# Reading an Acidic Surface: An Antibody Fv on a Nucleotidyltransferase Domain

The target was the polymerase beta nucleotidyltransferase domain-containing protein from *Lachnospira eligens*. The binder was an antibody Fv. Structures and binding outcomes alike were computed from modeled complexes, not measured.

Target sequence: MSADKGAILNMKYNLPDRILREIVSFAKEHSITKIILFGSRARGTNTERSDIDIAVYGGDFDGFYWDVKEKTHSLLMFDIVQADVSISDELKEEIEKDGVVIYEKA

Starting design, VH and VL: VH: EVQLLESGGGLVQPGGSLRLSCAASGFTDDNYPMSWVRQAPGKGLEWVSAIYWSTGSTYYADSVKGRFTISRDNSKNTLYLQMNSLRAEDTAVYYCAKLDYILRAFDFWGQGTLVTVSS VL: DIVMTQSPDSLAVSLGERATINCKSSQSLSRKYQQKNYLAWYQQKPGQPPKLLIYWASTRASGVPDRFSGSGSGTDFTLTISSLQAEDVAVYYCQQTLDYKRTFGQGTKVEIK

Modelled complex:
């Protein structure tokens, strides 16, 4: 039932399904409030080897960061941004322009 | 204003157990890690353990994993460190410290409590 | 684990002179996009708990005198006391704040020459 394989079936983003499920699971464990995908995967210009760029809001950021870096089943590099901390205006604008919410706590 | 007050230190034999307490007050938000940091006599600082107050997630240094348990009692605003299977190298002053999750640094420290494990 | 190494282990400086403490990490303390280096400096006076001096490598904590400054990026960091005062006699620790383990340098003792 549904092959929601990244942005092909869900026009929102280009992430392998297993990675997205792992990220969401870690987000719930650590009470993250929101995660926004940005960069080439959010724009749809990525390759299979492109980094996974996510902006993370709230919760236990350190625990989430650790789980993603150490426990995901992926060889891809993650750029995990603590968006509660000051980020450049340039990055803020990129997130606003191209960002795709991939998790938001109800 | 955040205030931290440790207690429960003392003399214990190797293999023994001890529970430290840290009374905390003055919280400004719900998402602040609390940590235990220790300092052996004449030595430097060593991070021991952390707990996120709002989530209850716990983390441990490899040197204490499996022997020490960090916990909290929200009704008393108190952080605990249960120390089991104590060794001589666990002898230290144990500080309770608050992490500011934005600054990512320990912005408030207690005065410390001494734990001595006789060899 | 991220290893933090300070130099020197001890330092004697005349009143009013500059004290410089170096800290090196085994891996970069910056994250892409964050515009921060995740390093803190603490001061510990005899018989007292540590006190936060600097966070994000170069930002002074509230109430810290202007004579304390932090600098550096990546793996190499420096704490400078531009004009040493008697009350600055302490041990100074750097700490990586990049990951949850929050490892410390071994400390640098600063004394009056």
């Amino acid at each position: 039932m549904s092959a929601d394989k990244g942005a092909i079936l869900n026009m929102k983003y280009n992430l392998p399904d297993r990675i997205l499920r792992e990220i969401v699971s870690f987000a719930k464990e650590h009470s993250i409030t929101k995660i926004i995908l940005f960069g080439s995967r959010a724009r749809g210009t990525n390759t299979e080897r492109s980094d996974i760029d996510i902006a993370v809001y709230g919760g236990d950021f350190d625990g989430f960061y650790w789980d993603v870096k150490e426990k995901t089943h992926s060889l891809l590099m993650f750029d995990i941004v603590q968006a509660d901390v000051s980020i450049s205006d340039e990055l803020k604008e990129e997130i606003e322009k191209d960002g795709v919410v991939i998790y938001e706590k109800a | 204003e955040v205030q931290l007050l440790e207690s429960g230190g003392g003399l214990v034999q190797p293999g023994g157990s001890l529970r430290l307490s840290c009374a905390a007050s003055g919280f400004t938000d719900d998402n602040y890690p609390m940590s235990w940091v220790r300092q052996a006599p004449g030595k430097g600082l060593e991070w021991v353990s952390a707990i996120y107050w709002s989530t209850g997630s716990t983390y441990y240094a490899d040197s204490v994993k499996g022997r020490f348990t960090i916990s909290r009692d929200n009704s008393k605003n108190t952080l605990y460190l249960q120390m089991n299977s104590l060794r001589a190298e666990d002898t230290a002053v144990y500080y309770c410290a608050k992490l500011d999750y934005i600054l990512r640094a320990f912005d408030f420290w207690g005065q410390g409590t001494l734990v001595t494990v006789s060899s | 684990d991220i290893v933090m190494t300070q130099s020197p282990d001890s330092l004697a400086v005349s009143l009013g002179e500059r004290a410089t403490i170096n800290c090196k990490s085994s891996q970069s303390l910056s994250r892409k996009y964050q515009q921060k280096n995740y390093l803190a400096w603490y001061q510990q006076k005899p018989g007292q708990p540590p006190k936060l001096l600097i966070y994000w490598a170069s930002t002074r904590a509230s109430g810290v005198p202007d004579r304390f400054s932090g600098s550096g990026s990546g793996t190499d960091f420096t704490l400078t006391i531009s004009s040493l005062q008697a009350e600055d006699v302490a041990v100074y620790y750097c700490q990586q704040t990049l990951d949850y383990k929050r490892t410390f340098g071994q400390g640098t003792k600063v004394e009056i020459k």

The prefixes H: and L: mark the binder's heavy and light chains, and residues without a prefix belong to the target. Numbering runs sequentially along each chain.

## The starting pose

The site was rich in acid. H:Y52 and H:Y59 in CDR-H2 met the loop and helix around D60, D62 and G63. H:R104 in CDR-H3 and L:R102 in CDR-L3 both formed salt bridges with D62. The long CDR-L1 lay across the strands, with L:K32 bridging D51 and D79, and L:Y33 tucked among F38, D79, V81 and L91. L:Y100 rested against W66.

## CDR-H2, CDR-H3 and CDR-L1 around D62

Trial 1 paired H:Y52→N with L:Q34→I. Predicted affinity was essentially unchanged, so the starting design remained the current lead. H:Y52 had packed on D60 and D62 and hydrogen-bonded to D62; asparagine kept only the D60 contact. L:Q34 had hydrogen-bonded to the backbone of Q82, while isoleucine merely packed on V81. The contacts do not show why these losses cost so little.

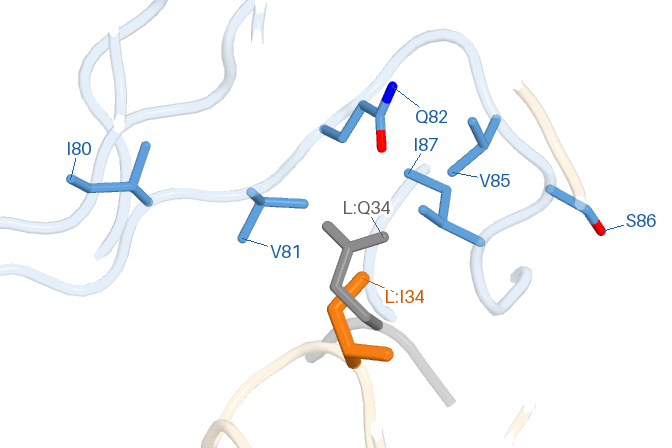
Close-up of L:Q34→I near the target's V81 and Q82, with the old side chain gray, the new one orange and the target's residues blue. Here and below, any dashes link polar atoms that lie close in one sampled model; the text follows the consensus of the predictions, so the two can differ.

Trial 2 combined H:R104→L and L:R102→I. Predicted affinity fell sharply, and the lead stayed put. Both arginines had formed salt bridges with D62, and H:R104 also hydrogen-bonded to Q82. The model could not place either replacement reliably. A likely reason is that leucine and isoleucine cannot answer an aspartate's charge, though the pair does not show which loss mattered more.

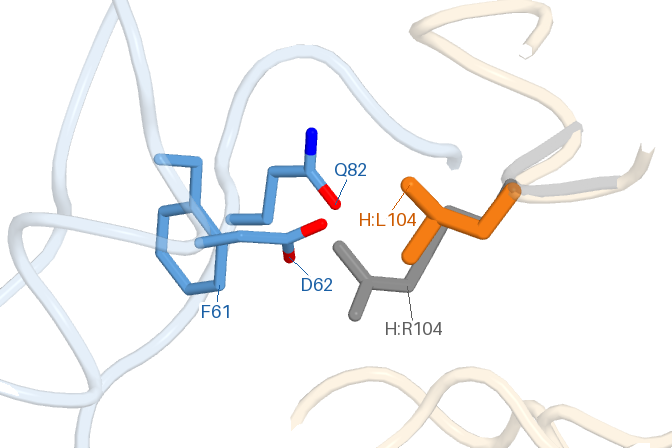
Close-up of H:R104→L, the variant laid onto the earlier design's pose, with the target's F61, D62 and Q82.

Trial 3 had a single substitution, H:Y59→E. It is expected to be a much weaker binder, and was not carried forward. The tyrosine had hydrogen-bonded to D60 and packed on G63; the glutamate had no trustworthy placement. Putting a negative charge beside D60 probably invited repulsion.

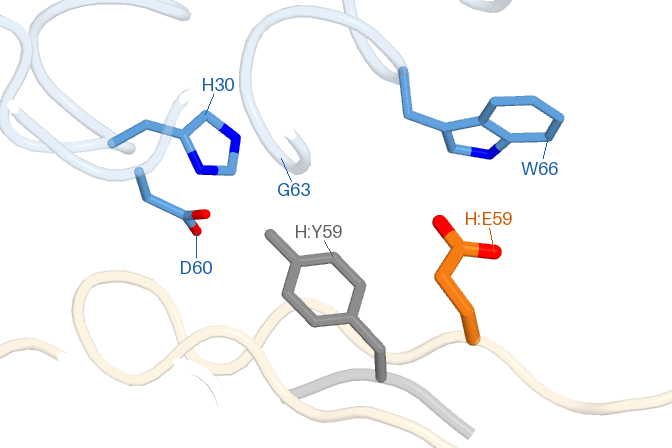
Close-up of H:Y59→E with the target's H30, D60, G63 and W66.

Trial 4 joined H:T55→V to H:I102→T. The predicted effect was neutral, and the current lead held. H:T55 had packed on H30, a contact valine did not keep. H:I102 had packed on V85, which threonine only grazed. Both original contacts were perhaps minor ones.

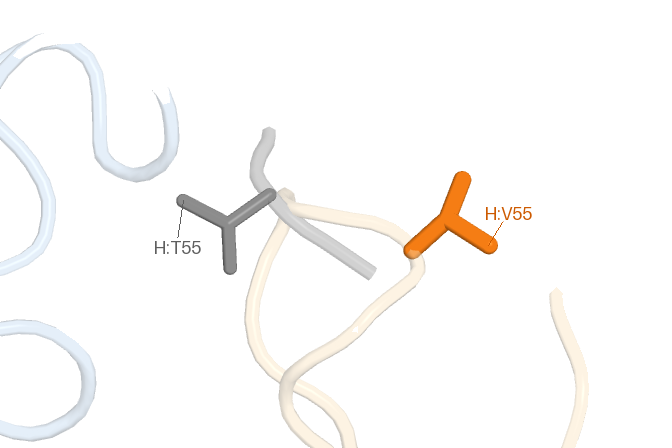
Close-up of H:T55→V, the old binder laid onto the new pose, with no target residue close enough to be drawn.

Trial 5 brought together H:N31→S in CDR-H1 and L:R31→L in CDR-L1. The predicted effect was strongly negative, leaving the lead as it was. H:N31 had no steady contact to lose, whereas L:R31 had packed on F61 and Y65. Neither new residue was confidently positioned. Removing a positive charge from a binder facing an acidic surface may have hurt, but the substitutions were not separated.

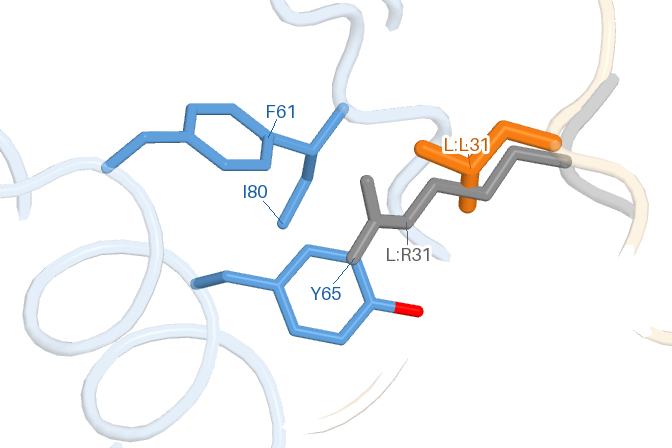
Close-up of L:R31→L with the target's F61, Y65 and I80.

## The CDR-H3 tip, and the edges at D60 and W66

Trial 6 changed one residue, H:Y101→N. It is expected to be a stronger binder, and it became the current lead. The tyrosine had only brushed Q82 and D84. Asparagine's side chain hydrogen-bonded to the backbone of G59, and its own backbone hydrogen-bonded to Q82. A small polar side chain seems to suit this polar loop better than a bulky ring. The gain came even though H:I102 lost its packing on V85.

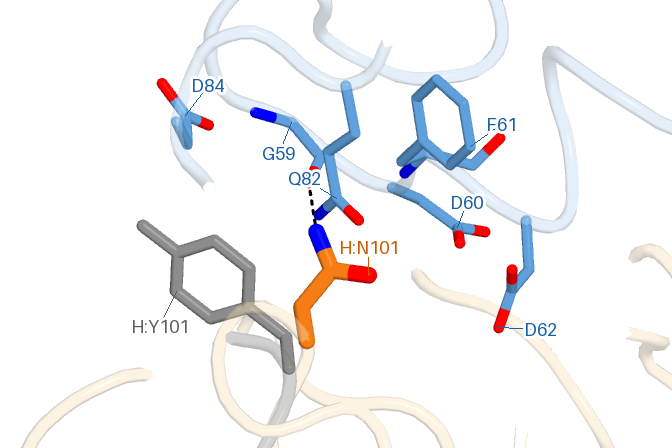
Close-up of H:Y101→N with the target's G59, D60, F61, D62, Q82 and D84.

Trial 7 tested H:Y52→V with L:Y33→Q. Predicted affinity fell, and the trial 6 design remained in front. Valine lost the hydrogen bond to D62 and only skimmed D60 and G63. Glutamine kept the backbone pairing with S88 and the packing on L91, but gave up F38 and V81. The lost aromatic packing in that greasy pocket is a plausible cause, though H:V52 may share the blame.

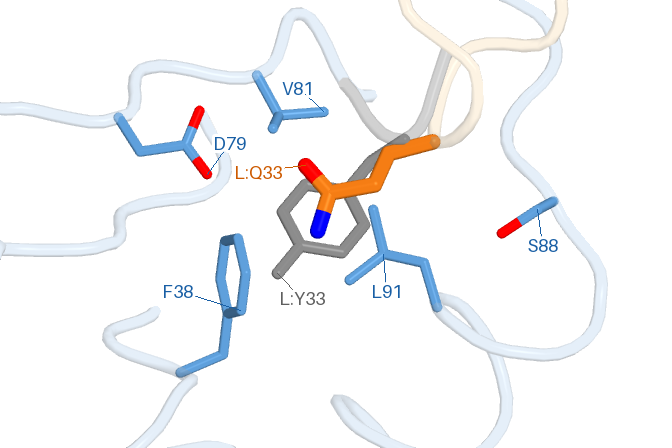
Close-up of L:Y33→Q with the target's F38, D79, V81, S88 and L91.

Trial 8 set H:Y52→S beside L:Y100→R. This pair is expected to bind more strongly, and it replaced the current lead. Serine gave up the D62 hydrogen bond and scarcely reached D60, but its neighbors H:W53 and H:S54 gained contacts with D60 and H30. L:R100 kept the packing on W66 and added a salt bridge with E70. That pairing of opposite charges may well have helped, although neither substitution was tested alone.

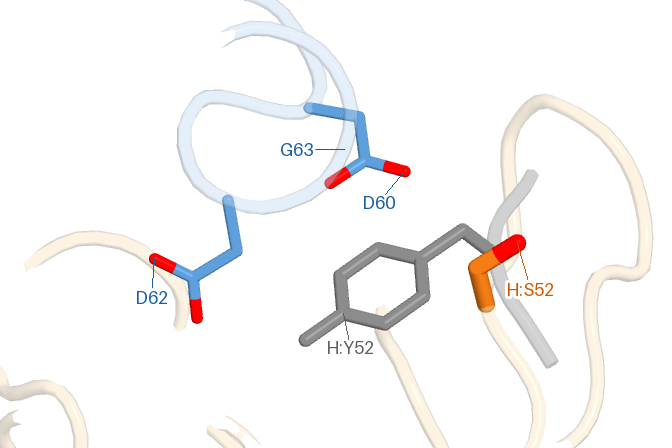
Close-up of H:Y52→S with the target's D60, D62 and G63.

Trial 9 put L:Q34→S together with L:R100→F. Predicted affinity dropped steeply, so the trial 8 design stayed in the lead. L:Q34 had hydrogen-bonded to the backbone of Q82, and serine made no steady contact. Phenylalanine still packed on W66, and on D62 too, but could not replace the salt bridge with E70. Losing that charge pairing is one likely cause; the loss at Q82 may be another.

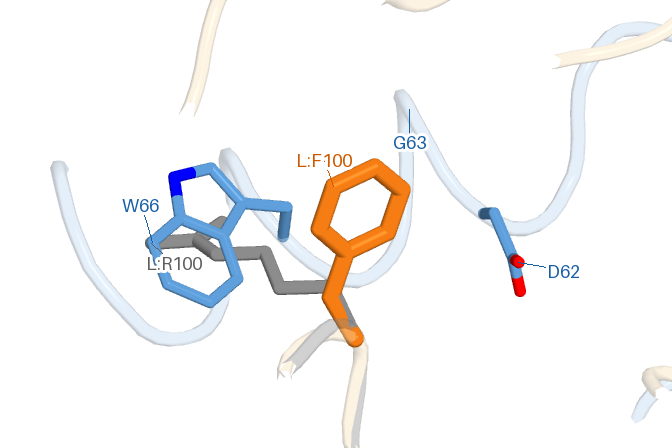
Close-up of L:R100→F, the old binder laid onto the new pose, with the target's D62, G63 and W66.

## The strand edge and the CDR-L1 pocket

Trial 10 combined H:I102→L with L:Q35→E. The predicted effect was positive, and this design became the current lead. H:L102 kept its packing on D84 and regained V85. L:E35 lost the backbone pairing with S86 and settled against I87 and S88. These mixed changes do not clearly explain the gain or say which substitution produced it.

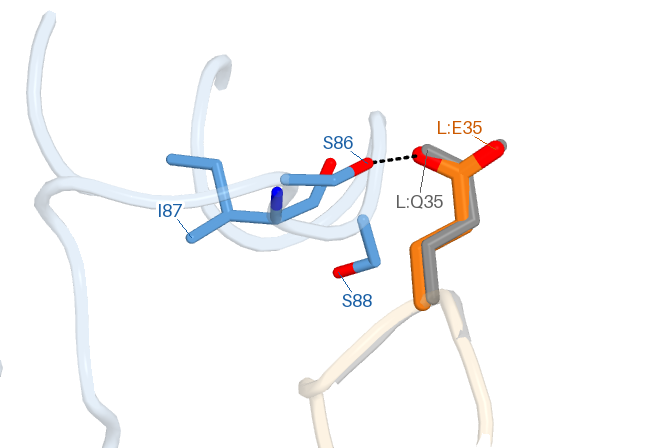
Close-up of L:Q35→E with the target's S86, I87 and S88.

Trial 11 returned to CDR-H3 with H:R104→E alone. It is expected to be a far weaker binder, and the lead was unchanged. Arginine's salt bridge with D62 and hydrogen bond to Q82 were gone, and glutamate sat close to D62. Two negative charges side by side are the probable problem. New hydrogen bonds elsewhere, including H:S57 to K71, did not make up for it.

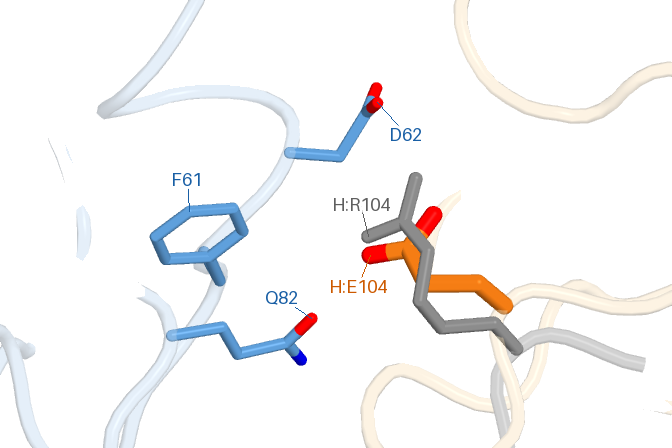
Close-up of H:R104→E with the target's F61, D62 and Q82.

Trial 12 carried L:Y33→E and L:R100→K. Predicted affinity fell heavily, and neither substitution was kept. L:Y33 had packed on F38, D79, V81 and L91, and L:R100 had bridged E70 while packing on W66. The model gave no dependable position for either replacement. A glutamate facing D79 in a largely greasy pocket looks the likelier culprit, but lysine's share is unknown.

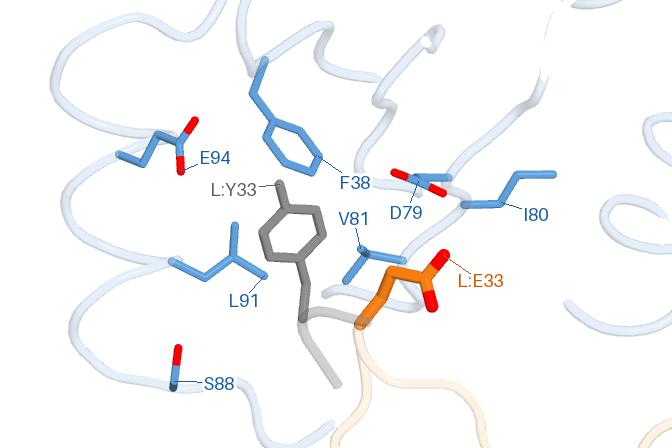
Close-up of L:Y33→E with the target's F38, D79, V81 and L91 among the residues drawn.

Trial 13 joined L:K32→F to L:L98→M. The predicted effect was strongly negative, so the trial 10 design held its place. In that lead's pose L:K32 only grazed D79 and V81, and phenylalanine found no steady contact. L:M98 touched W66 as lightly as leucine had. Losing lysine's positive charge near D79 may matter, though the slight contacts do not account for so large a fall.

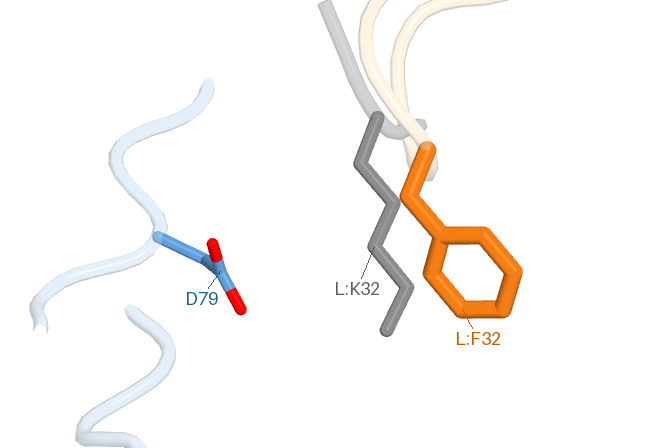
Close-up of L:K32→F with the target's D79.

Trial 14 was a lone substitution, L:Y33→I. It is expected to bind less well, and the lead did not change. Isoleucine still packed on F38, D79 and V81, but lost L91. The pocket apparently prefers the broader aromatic ring to a smaller greasy side chain.

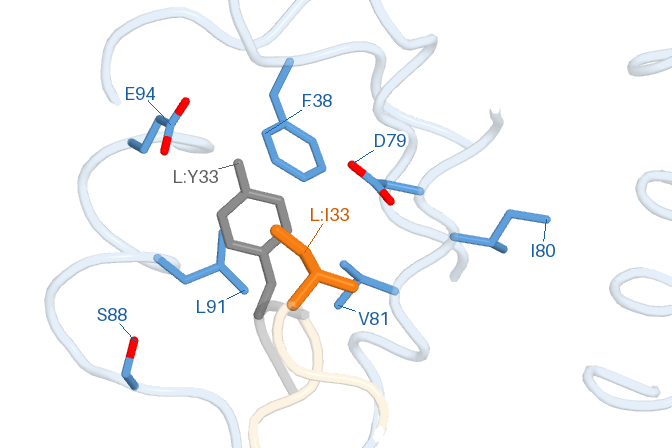
Close-up of L:Y33→I with the target's F38, D79, V81 and L91 among the residues drawn.

## CDR-H2 and CDR-H3 over the D60–D62 loop

Trial 15 matched H:T55→S with H:R104→Y. Predicted affinity rose, and the pair became the current lead. H:T55 had barely met E29 and H30, and serine made no steady contact. H:Y104 gave up the salt bridge but hydrogen-bonded to D62 and packed on both F61 and D62. An aromatic side chain that can also hydrogen-bond plausibly suits this spot, though H:S55 came along with it.

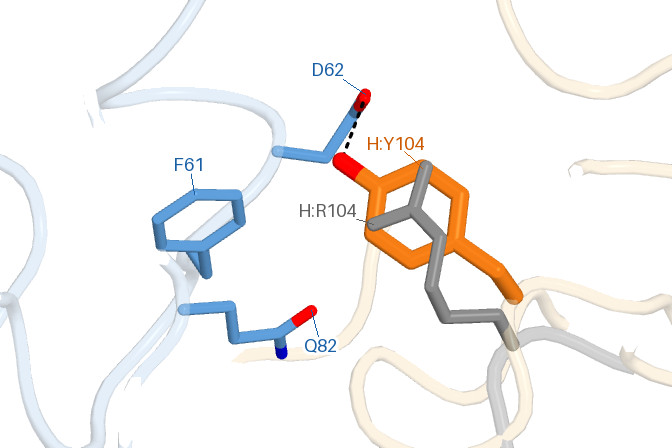
Close-up of H:R104→Y with the target's F61, D62 and Q82.

Trial 16 tried H:S57→T and H:N101→W. The predicted effect was negative, and the trial 15 design stayed ahead. Threonine kept the hydrogen bond to D67 but not the one to K71. Tryptophan kept its backbone hydrogen bond to Q82, while the asparagine side chain's hydrogen bonds to D60 and to the backbone of F61 and D62 disappeared. Tryptophan probably could not replace that polar network, but threonine's part is unresolved.

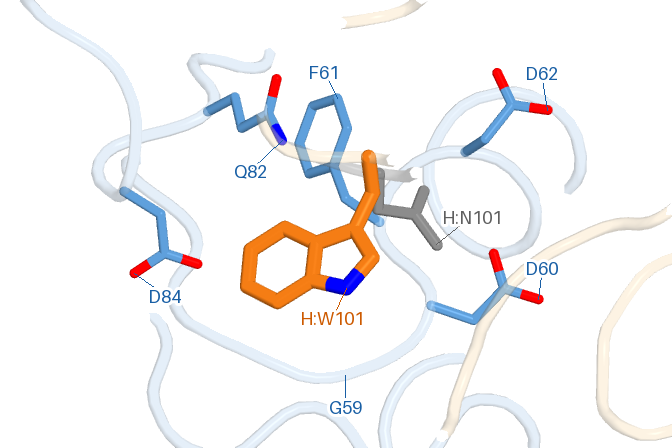
Close-up of H:N101→W with the target's G59, D60, F61, D62, Q82 and D84.

## The design that came through

The overall best was the trial 15 design, expected to be a far stronger binder than the start. It carried H:Y52→S, H:T55→S, H:Y101→N, H:I102→L, H:R104→Y, L:Q35→E and L:Y100→R.

Final design, VH and VL: VH: EVQLLESGGGLVQPGGSLRLSCAASGFTDDNYPMSWVRQAPGKGLEWVSAISWSSGSTYYADSVKGRFTISRDNSKNTLYLQMNSLRAEDTAVYYCAKLDNLLYAFDFWGQGTLVTVSS VL: DIVMTQSPDSLAVSLGERATINCKSSQSLSRKYQEKNYLAWYQQKPGQPPKLLIYWASTRASGVPDRFSGSGSGTDFTLTISSLQAEDVAVYYCQQTLDRKRTFGQGTKVEIK

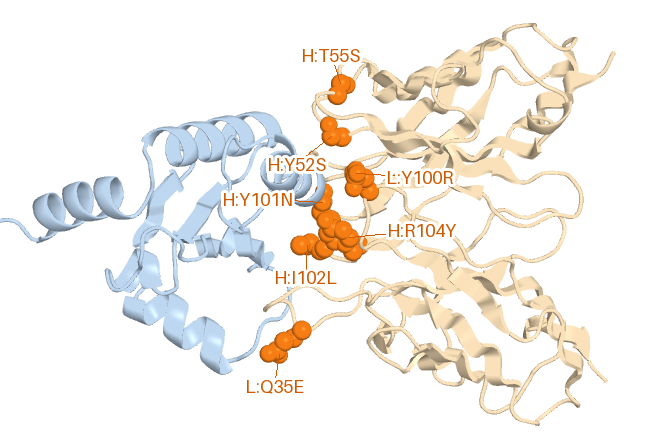
The whole final complex, target pale blue and binder pale orange, with side chains that differ from the start shown as orange spheres.

## What this target wants from a binder

The predictions favor a binder that answers the acidic loop around D60 and D62 with hydrogen bonds or positive charge. At H:101, a small polar asparagine was better than tyrosine when tested alone; tryptophan did worse, but in company. At H:104, the side chain should engage D62 without bringing negative charge: arginine served, and tyrosine came with a further gain, shared with H:S55. Glutamate alone was heavily penalized there, as it was at H:59, where tyrosine is favored.

On the light chain, L:33 calls for a large aromatic side chain among F38, V81 and L91. Isoleucine alone weakened the prediction, and glutamine and glutamate fared poorly in pairs. Arginine looks best at L:100, between W66 and E70, and positive charge seems worth keeping at L:31, L:32 and L:102, but all of that evidence comes from paired substitutions.

Some positions look more forgiving. H:52 accepted serine within an improved pair, and H:55 made little contact in any version. L:34 remains unclear: isoleucine came with no change, serine with a large loss, each alongside another substitution.

Above all, avoid placing negative charge against D60, D62 or D79. Glutamate at L:35, near S88, shows that this caution concerns location rather than every acidic residue.